# Shaping an antibody interface against a ProQ/FINO family protein

Target, a ProQ/FINO family protein from Arsenophonus: LESPKPLKVGIGKDIRKMIAEKGLDIPNSQISTGLMAYTQTEAYQKSLVEFSSRFNLDGLVDGEVTDKQRERAKKKLDELQASK

Starting antibody Fv: VH: QVQLQQSAAELARPGASVKMSCKASGYTVTAYFMHWIKQRPGQGLEWIGYIFPFLGLTEYNQKFRDKTTLTADKSSSTAYMQLSSLTSEDSAVYYCARLSDSSLDLAYWGQGTLVTVSA VL: QAVVTQESALTTSPGETVTLTCRSSTGAVTEDNHANWVQEKPDHLFTGLIGGTSNRFPGVPARFSGSLIGDKAALTITGAQTEDEAIYFCALRHNLRFVFGGGTKLTVL

The site combines a hydrophobic patch (target I15, M18, I19, L24 and I26) with a helix running through target S29, Q30, T33, G34, L35, A37 and Y38. Residues are numbered sequentially along each chain, and antibody positions are marked VH or VL. All structures and binding changes here are computed, not measured.

Each design modifies the current lead, initially the starting Fv, and is compared with it.

## The helix face and its rim

Design 1, VH F52S + L99F, is predicted to bind far more weakly. In CDR-H2, VH F52 lies against target Q30 and G34, where glycine leaves room for a flat ring. Serine probably cannot cover that surface, while phenylalanine at VH 99 in CDR-H3 may crowd Q30. No reliable pose emerges to settle this.

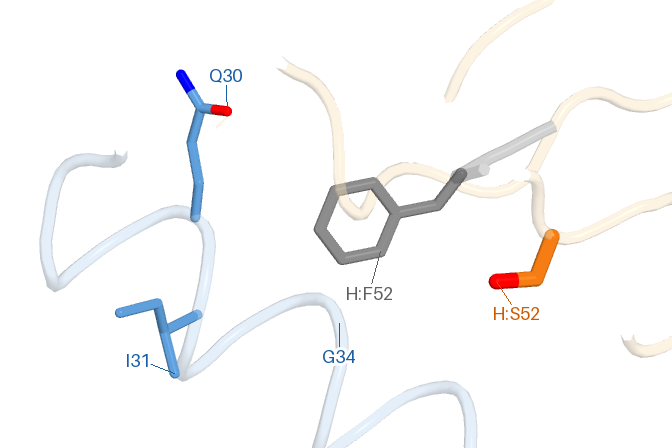
VH F52S beside target Q30, I31 and G34, with the old side chain gray, the new one orange and target residues blue. Here and below, any dashes link polar atoms that lie close in one sampled model; the discussion ignores those that don't recur across predictions.

With design 2, VH T28S + A31S + L104F + A107E, predicted binding is essentially unchanged. VH S31 adds a hydrogen bond to the target D25 backbone, and VH F104 extends its position's reach from target T33 to S29 and Q30. The other two make no lasting contact. Extra contacts need not raise the score.

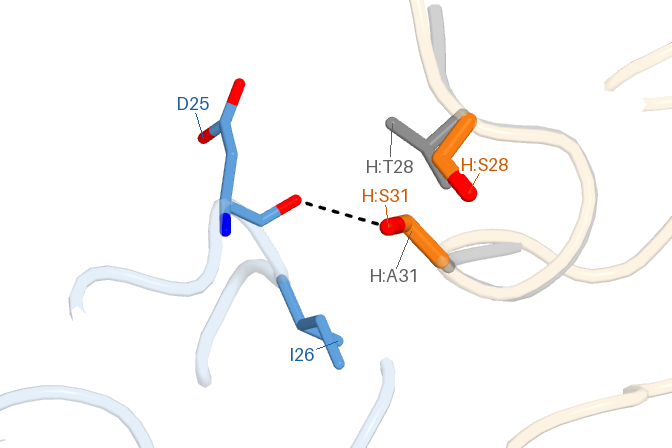
VH A31S and T28S near target D25 and I26.

Design 3, VH T28N + L99D + S102D + A107E, scores about level with the current lead. VH D99 hydrogen-bonds to target Q30, but the VH F33 backbone loses its bond to that residue, so the two effects may cancel.

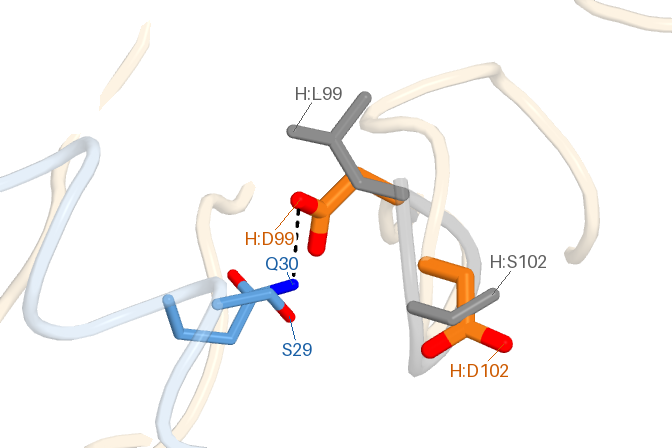
VH L99D and S102D with target S29 and Q30.

For design 4, VH Y32R + F54L + L99R + S103Q, computed binding goes down sharply. VH Y32 in CDR-H1 rests on target P27 and Q30, and VH F54 covers target I15, I19, I26 and I31. Losing both rings while adding long polar side chains near Q30 may explain why the pose becomes uncertain.

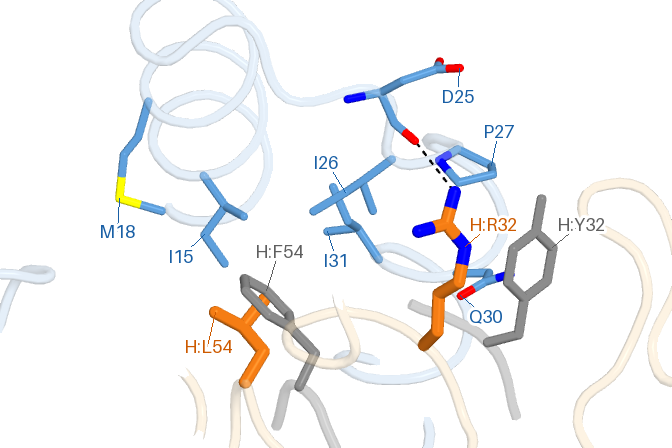
VH F54L and Y32R among target I15, I26, P27, Q30 and their neighbors.

Design 5, VH A31L + Y32S + F52T + VL L96I, is far inferior by the score. The model cannot place it convincingly. Small polar residues replace two rings flanking target Q30, a plausible cause, though the changes beside target I26 and T33 may contribute.

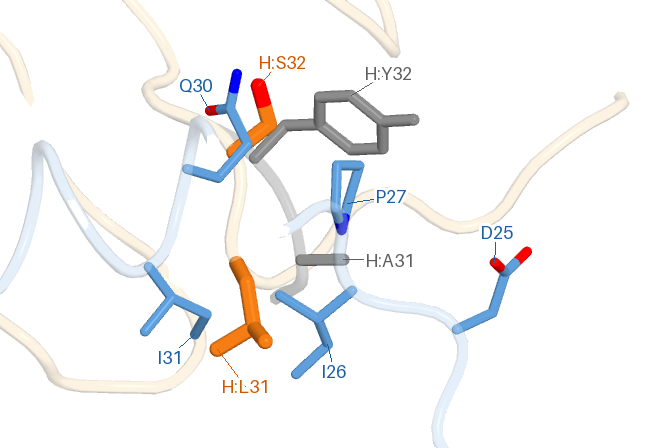
VH A31L and Y32S, overlaid on the earlier pose, near target I26, P27 and Q30.

In design 6, VH F54M + L55P, predicted binding is greatly reduced. Methionine is hydrophobic but lacks a rigid, broad face. Proline removes the leucine lying on target G34 and L35 and may distort CDR-H2. Without a dependable pose, both explanations remain guesses.

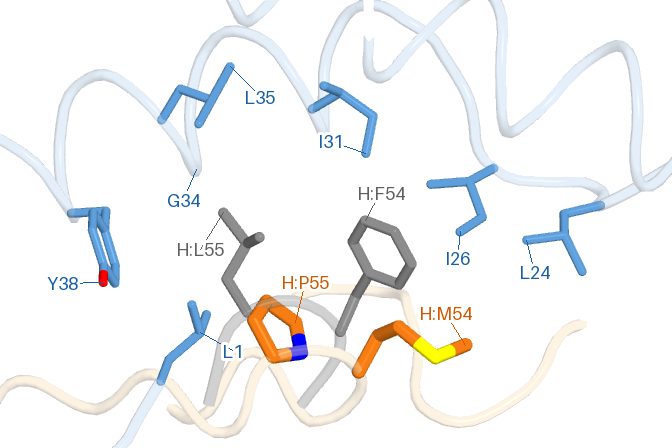
VH F54M and L55P, overlaid on the earlier pose, near target I31, G34 and L35.

Design 7, VH L104T + VL L96Q, leaves computed binding about where it was. Both polar replacements still touch target T33, although VH L57 loses target A37. This edge appears not to require leucine.

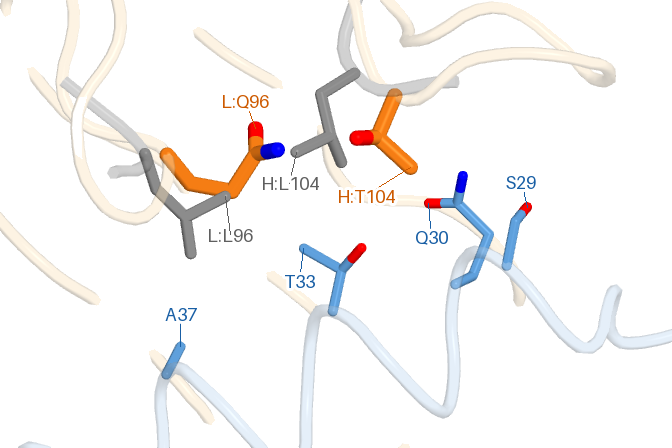
VH L104T and VL L96Q around target T33.

## CDR-H1 and CDR-H2 at the hydrophobic patch

Design 8, VH A31F + Y32H + G56D + D101S, is predicted to bind more tightly. Where alanine reached only target I26, VH F31 also covers M18, I19 and L24, and its backbone bonds to Q30. VH H32 hydrogen-bonds to target Q30 too, as the VH F33 backbone lets go. VH S101 trades a bond to target S29 for contact with P27, while VH D56 only grazes target L1.

Burying more hydrophobic surface is a likely benefit, but no mutation is tested alone. All four enter the current lead.

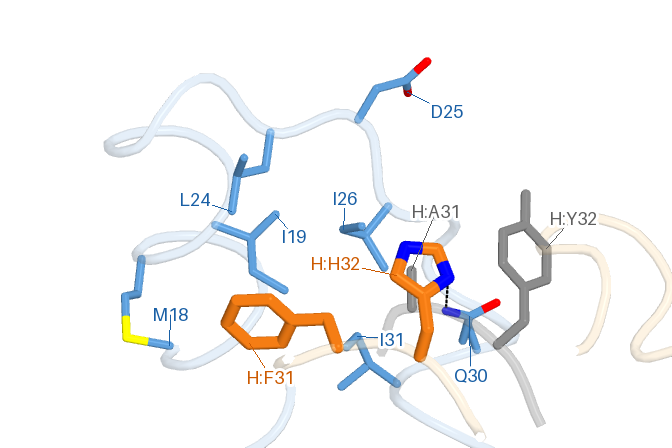
VH A31F and Y32H with target M18, I19, L24, I26 and Q30.

Computed binding falls steeply in design 9, VH V29L + F31S + F54L + S102G. The phenylalanines it removes together cover target I15, M18, I19, L24 and I26. No trustworthy pose remains, perhaps because serine and leucine leave that patch underfilled.

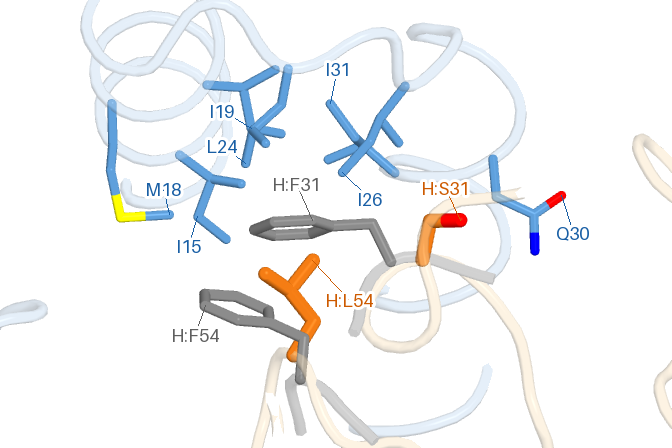
VH F31S and F54L at target I15, M18, I19 and L24.

Design 10, VH F54L + L57I, is predicted to bind much more weakly. Both mutations stay hydrophobic, yet the binding geometry is unresolved. Shape may be the issue: leucine offers target I15 and M18 less surface, and isoleucine branches closer to the backbone, altering the fit against target A37 and Y38.

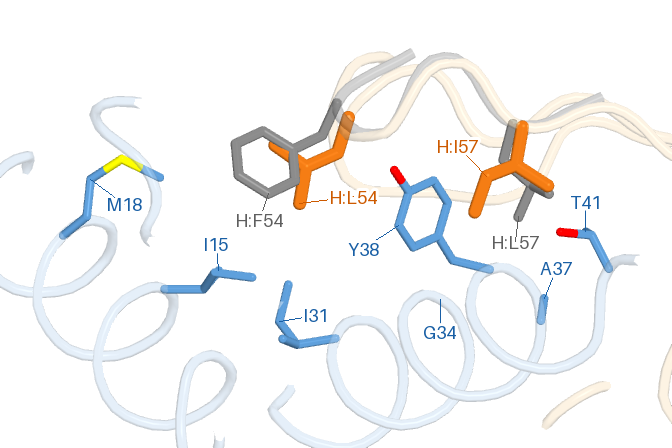
VH L57I and F54L near target I15, M18, A37 and Y38.

With design 11, VH F31Y + F54Y + L55K + S101A, predicted binding is severely reduced. The antibody shifts pose: VH Y31 keeps only target I26, VH Y54 has no stable contact, VH K55 retains only target Y38, and VH A101 leaves target P27. Hydroxyls and a charge are probably costly to bury on these nonpolar surfaces.

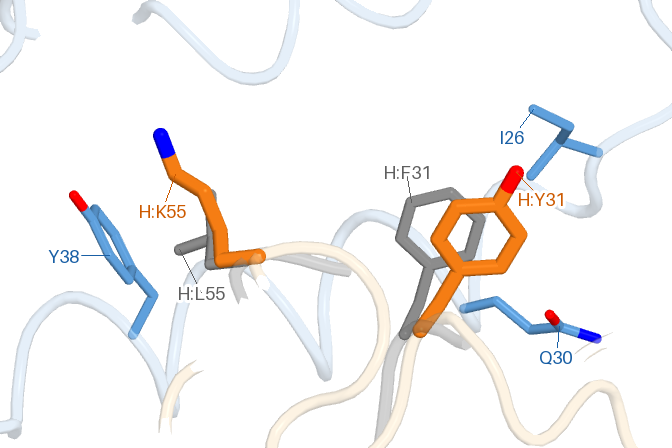
VH F31Y and L55K near target I26, Q30 and Y38, with the earlier binder overlaid on the new pose.

## The loop flanks and CDR-H3

For design 12, VH T28D + M34L + S102D + A107E, computed binding goes up. VH D28 settles against target L24, and the VH D102 backbone bonds to target S29. VH H32 now lies on target P27 and Q30, and the VH F33 backbone regains Q30, while VH F31 gives up L24, I26 and its bond to Q30.

VH L34 and E107 have no persistent target contact, and the gain cannot be assigned to one mutation. This becomes the current lead.

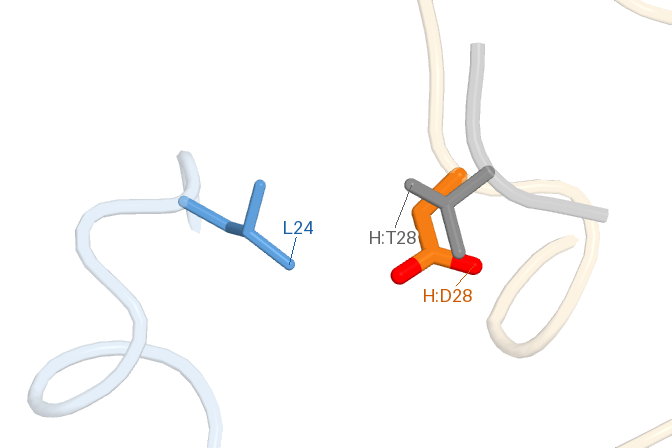
VH T28D beside target L24.

Design 13, VH T30A + L104S, ranks far lower by the score. Serine abandons the leucine's contacts with target S29 and T33. VH 30 has no regular target contact before or after, yet CDR-H1 rearranges: VH F31 gains target I26 and I31, but VH D28 loses L24, VH H32 loses P27 and VH F33 loses its bond to Q30. The threonine may help support this loop.

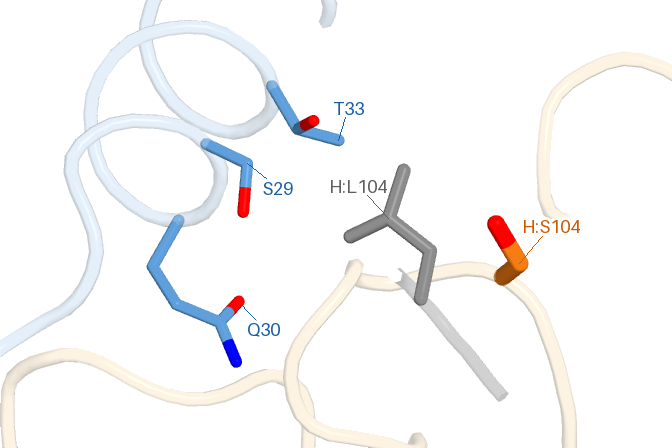
VH L104S near target S29, Q30 and T33.

Predicted binding drops heavily for design 14, VH L55I + D102P. Isoleucine may fit target G34, L35 and Y38 less well than leucine. Proline restricts CDR-H3 and lacks a backbone NH, potentially breaking the bond to target S29. The pose is too uncertain to tell.

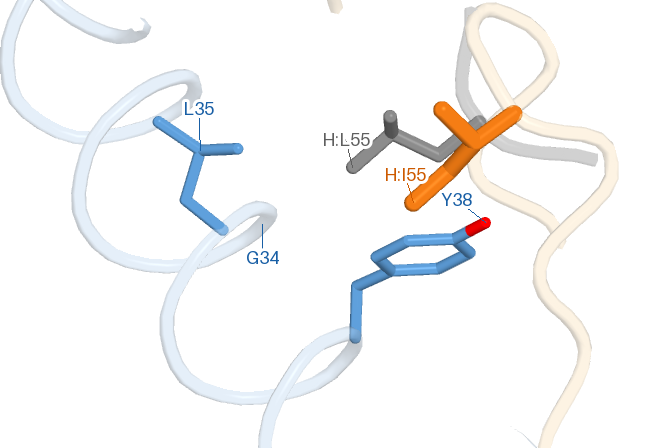
VH L55I, overlaid on the earlier pose, beside target G34, L35 and Y38.

Design 15, VH L99V + L104S, is superior by the score. Neither new side chain does more than brush the target. However, the backbones of VH S101 and S103 gain bonds to target Q30, and VH F31 recovers L24, while VH D102 releases S29 and VH F33 packs less against Q30.

Smaller residues may let CDR-H3 settle around Q30. Since design 13 shares VH L104S, its effect seems to depend on context. Both mutations join the current lead.

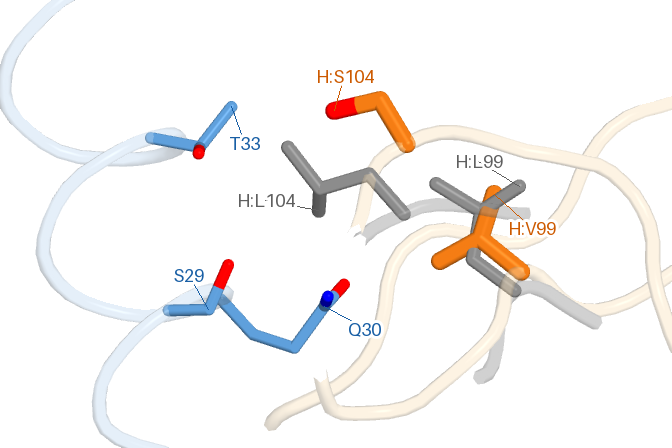
VH L104S and L99V with target S29, Q30 and T33.

## The rings around target Q30 and G34

Design 16, VH F52T + V99P, is predicted to bind far more weakly. Threonine removes the ring over target Q30 and G34, and proline may bend CDR-H3 away from its hydrogen bonds. The model finds no credible arrangement.

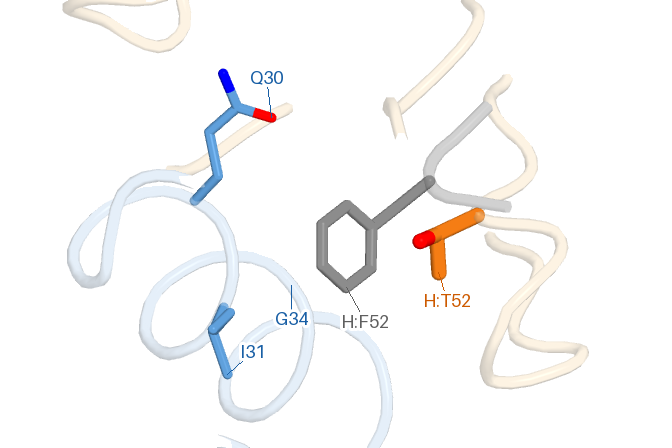
VH F52T near target Q30, I31 and G34.

In design 17, VH F52Y + F54W + S100T + S101I, computed binding goes down steeply. VH Y52 and T100 preserve their positions' contacts. VH W54 keeps target I15 but exchanges target M18 and L57 for L35. VH I101 moves to target D25 and P27, and both it and VH S103 lose their bonds to Q30. Added bulk may disturb both parts of the site.

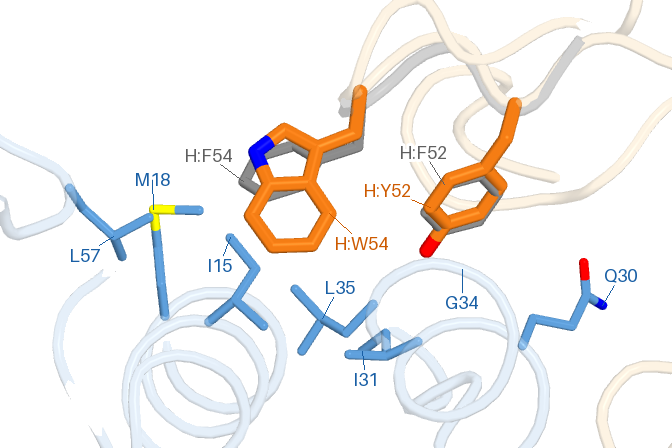
VH F54W and F52Y among target I15, M18, Q30, G34 and L35.

Design 18, VH H32S + F33T, is greatly inferior by the score. It strips the rings from target P27, Q30, T33 and G34. The short replacements probably cannot span this surface, and no firm pose is found.

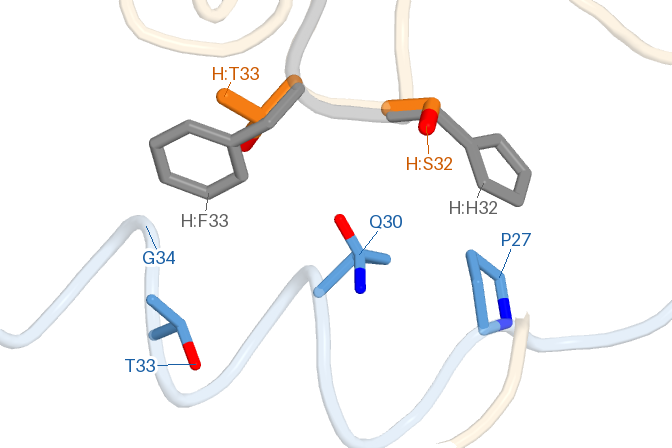
VH F33T and H32S, overlaid on the earlier pose, near target P27, Q30, T33 and G34.

## What the target favors

Design 15 is the best overall, with a confidently modelled interface and much tighter predicted binding than the start. It carries VH T28D + A31F + Y32H + M34L + G56D + L99V + D101S + S102D + L104S + A107E.

Its sequence: VH: QVQLQQSAAELARPGASVKMSCKASGYDVTFHFLHWIKQRPGQGLEWIGYIFPFLDLTEYNQKFRDKTTLTADKSSSTAYMQLSSLTSEDSAVYYCARVSSDSSDLEYWGQGTLVTVSA VL: QAVVTQESALTTSPGETVTLTCRSSTGAVTEDNHANWVQEKPDHLFTGLIGGTSNRFPGVPARFSGSLIGDKAALTITGAQTEDEAIYFCALRHNLRFVFGGGTKLTVL

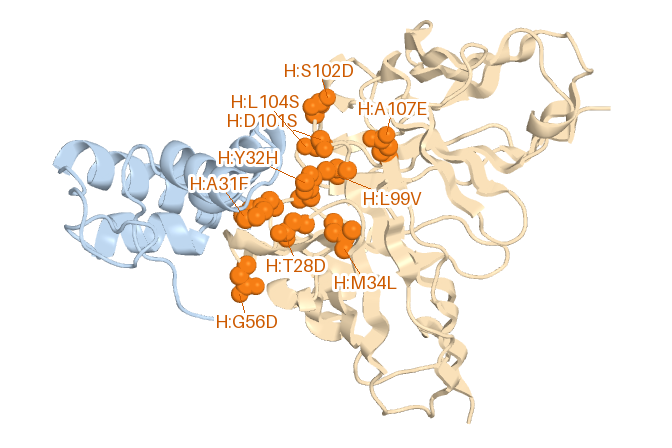
The final complex, with the target pale blue, the binder pale orange and side chains differing from the start as orange spheres.

The predictions favor phenylalanines at VH 31 and 54 over the hydrophobic patch, histidine or tyrosine at VH 32 against target P27 and Q30, and phenylalanines at VH 33 and 52 over target G34. Leucines at VH 55 and 57 cover the helix toward target Y38.

Target Q30 is the polar hub, bonded by the backbones of VH F33, S100, S101 and S103, and compact CDR-H3 side chains appear to suit it. The rim accepts polar residues, including aspartates at VH 28 and 56 and glutamine at VL 96.

The predictions argue against shrinking the central rings, adding hydroxyls or charge over the hydrophobic surfaces, and putting proline in the contacting loops. Every design that changes VH F52, F54 or L55 scores far worse, even with similar side chains. Because mutations always come in groups, these preferences are inferences rather than isolated effects.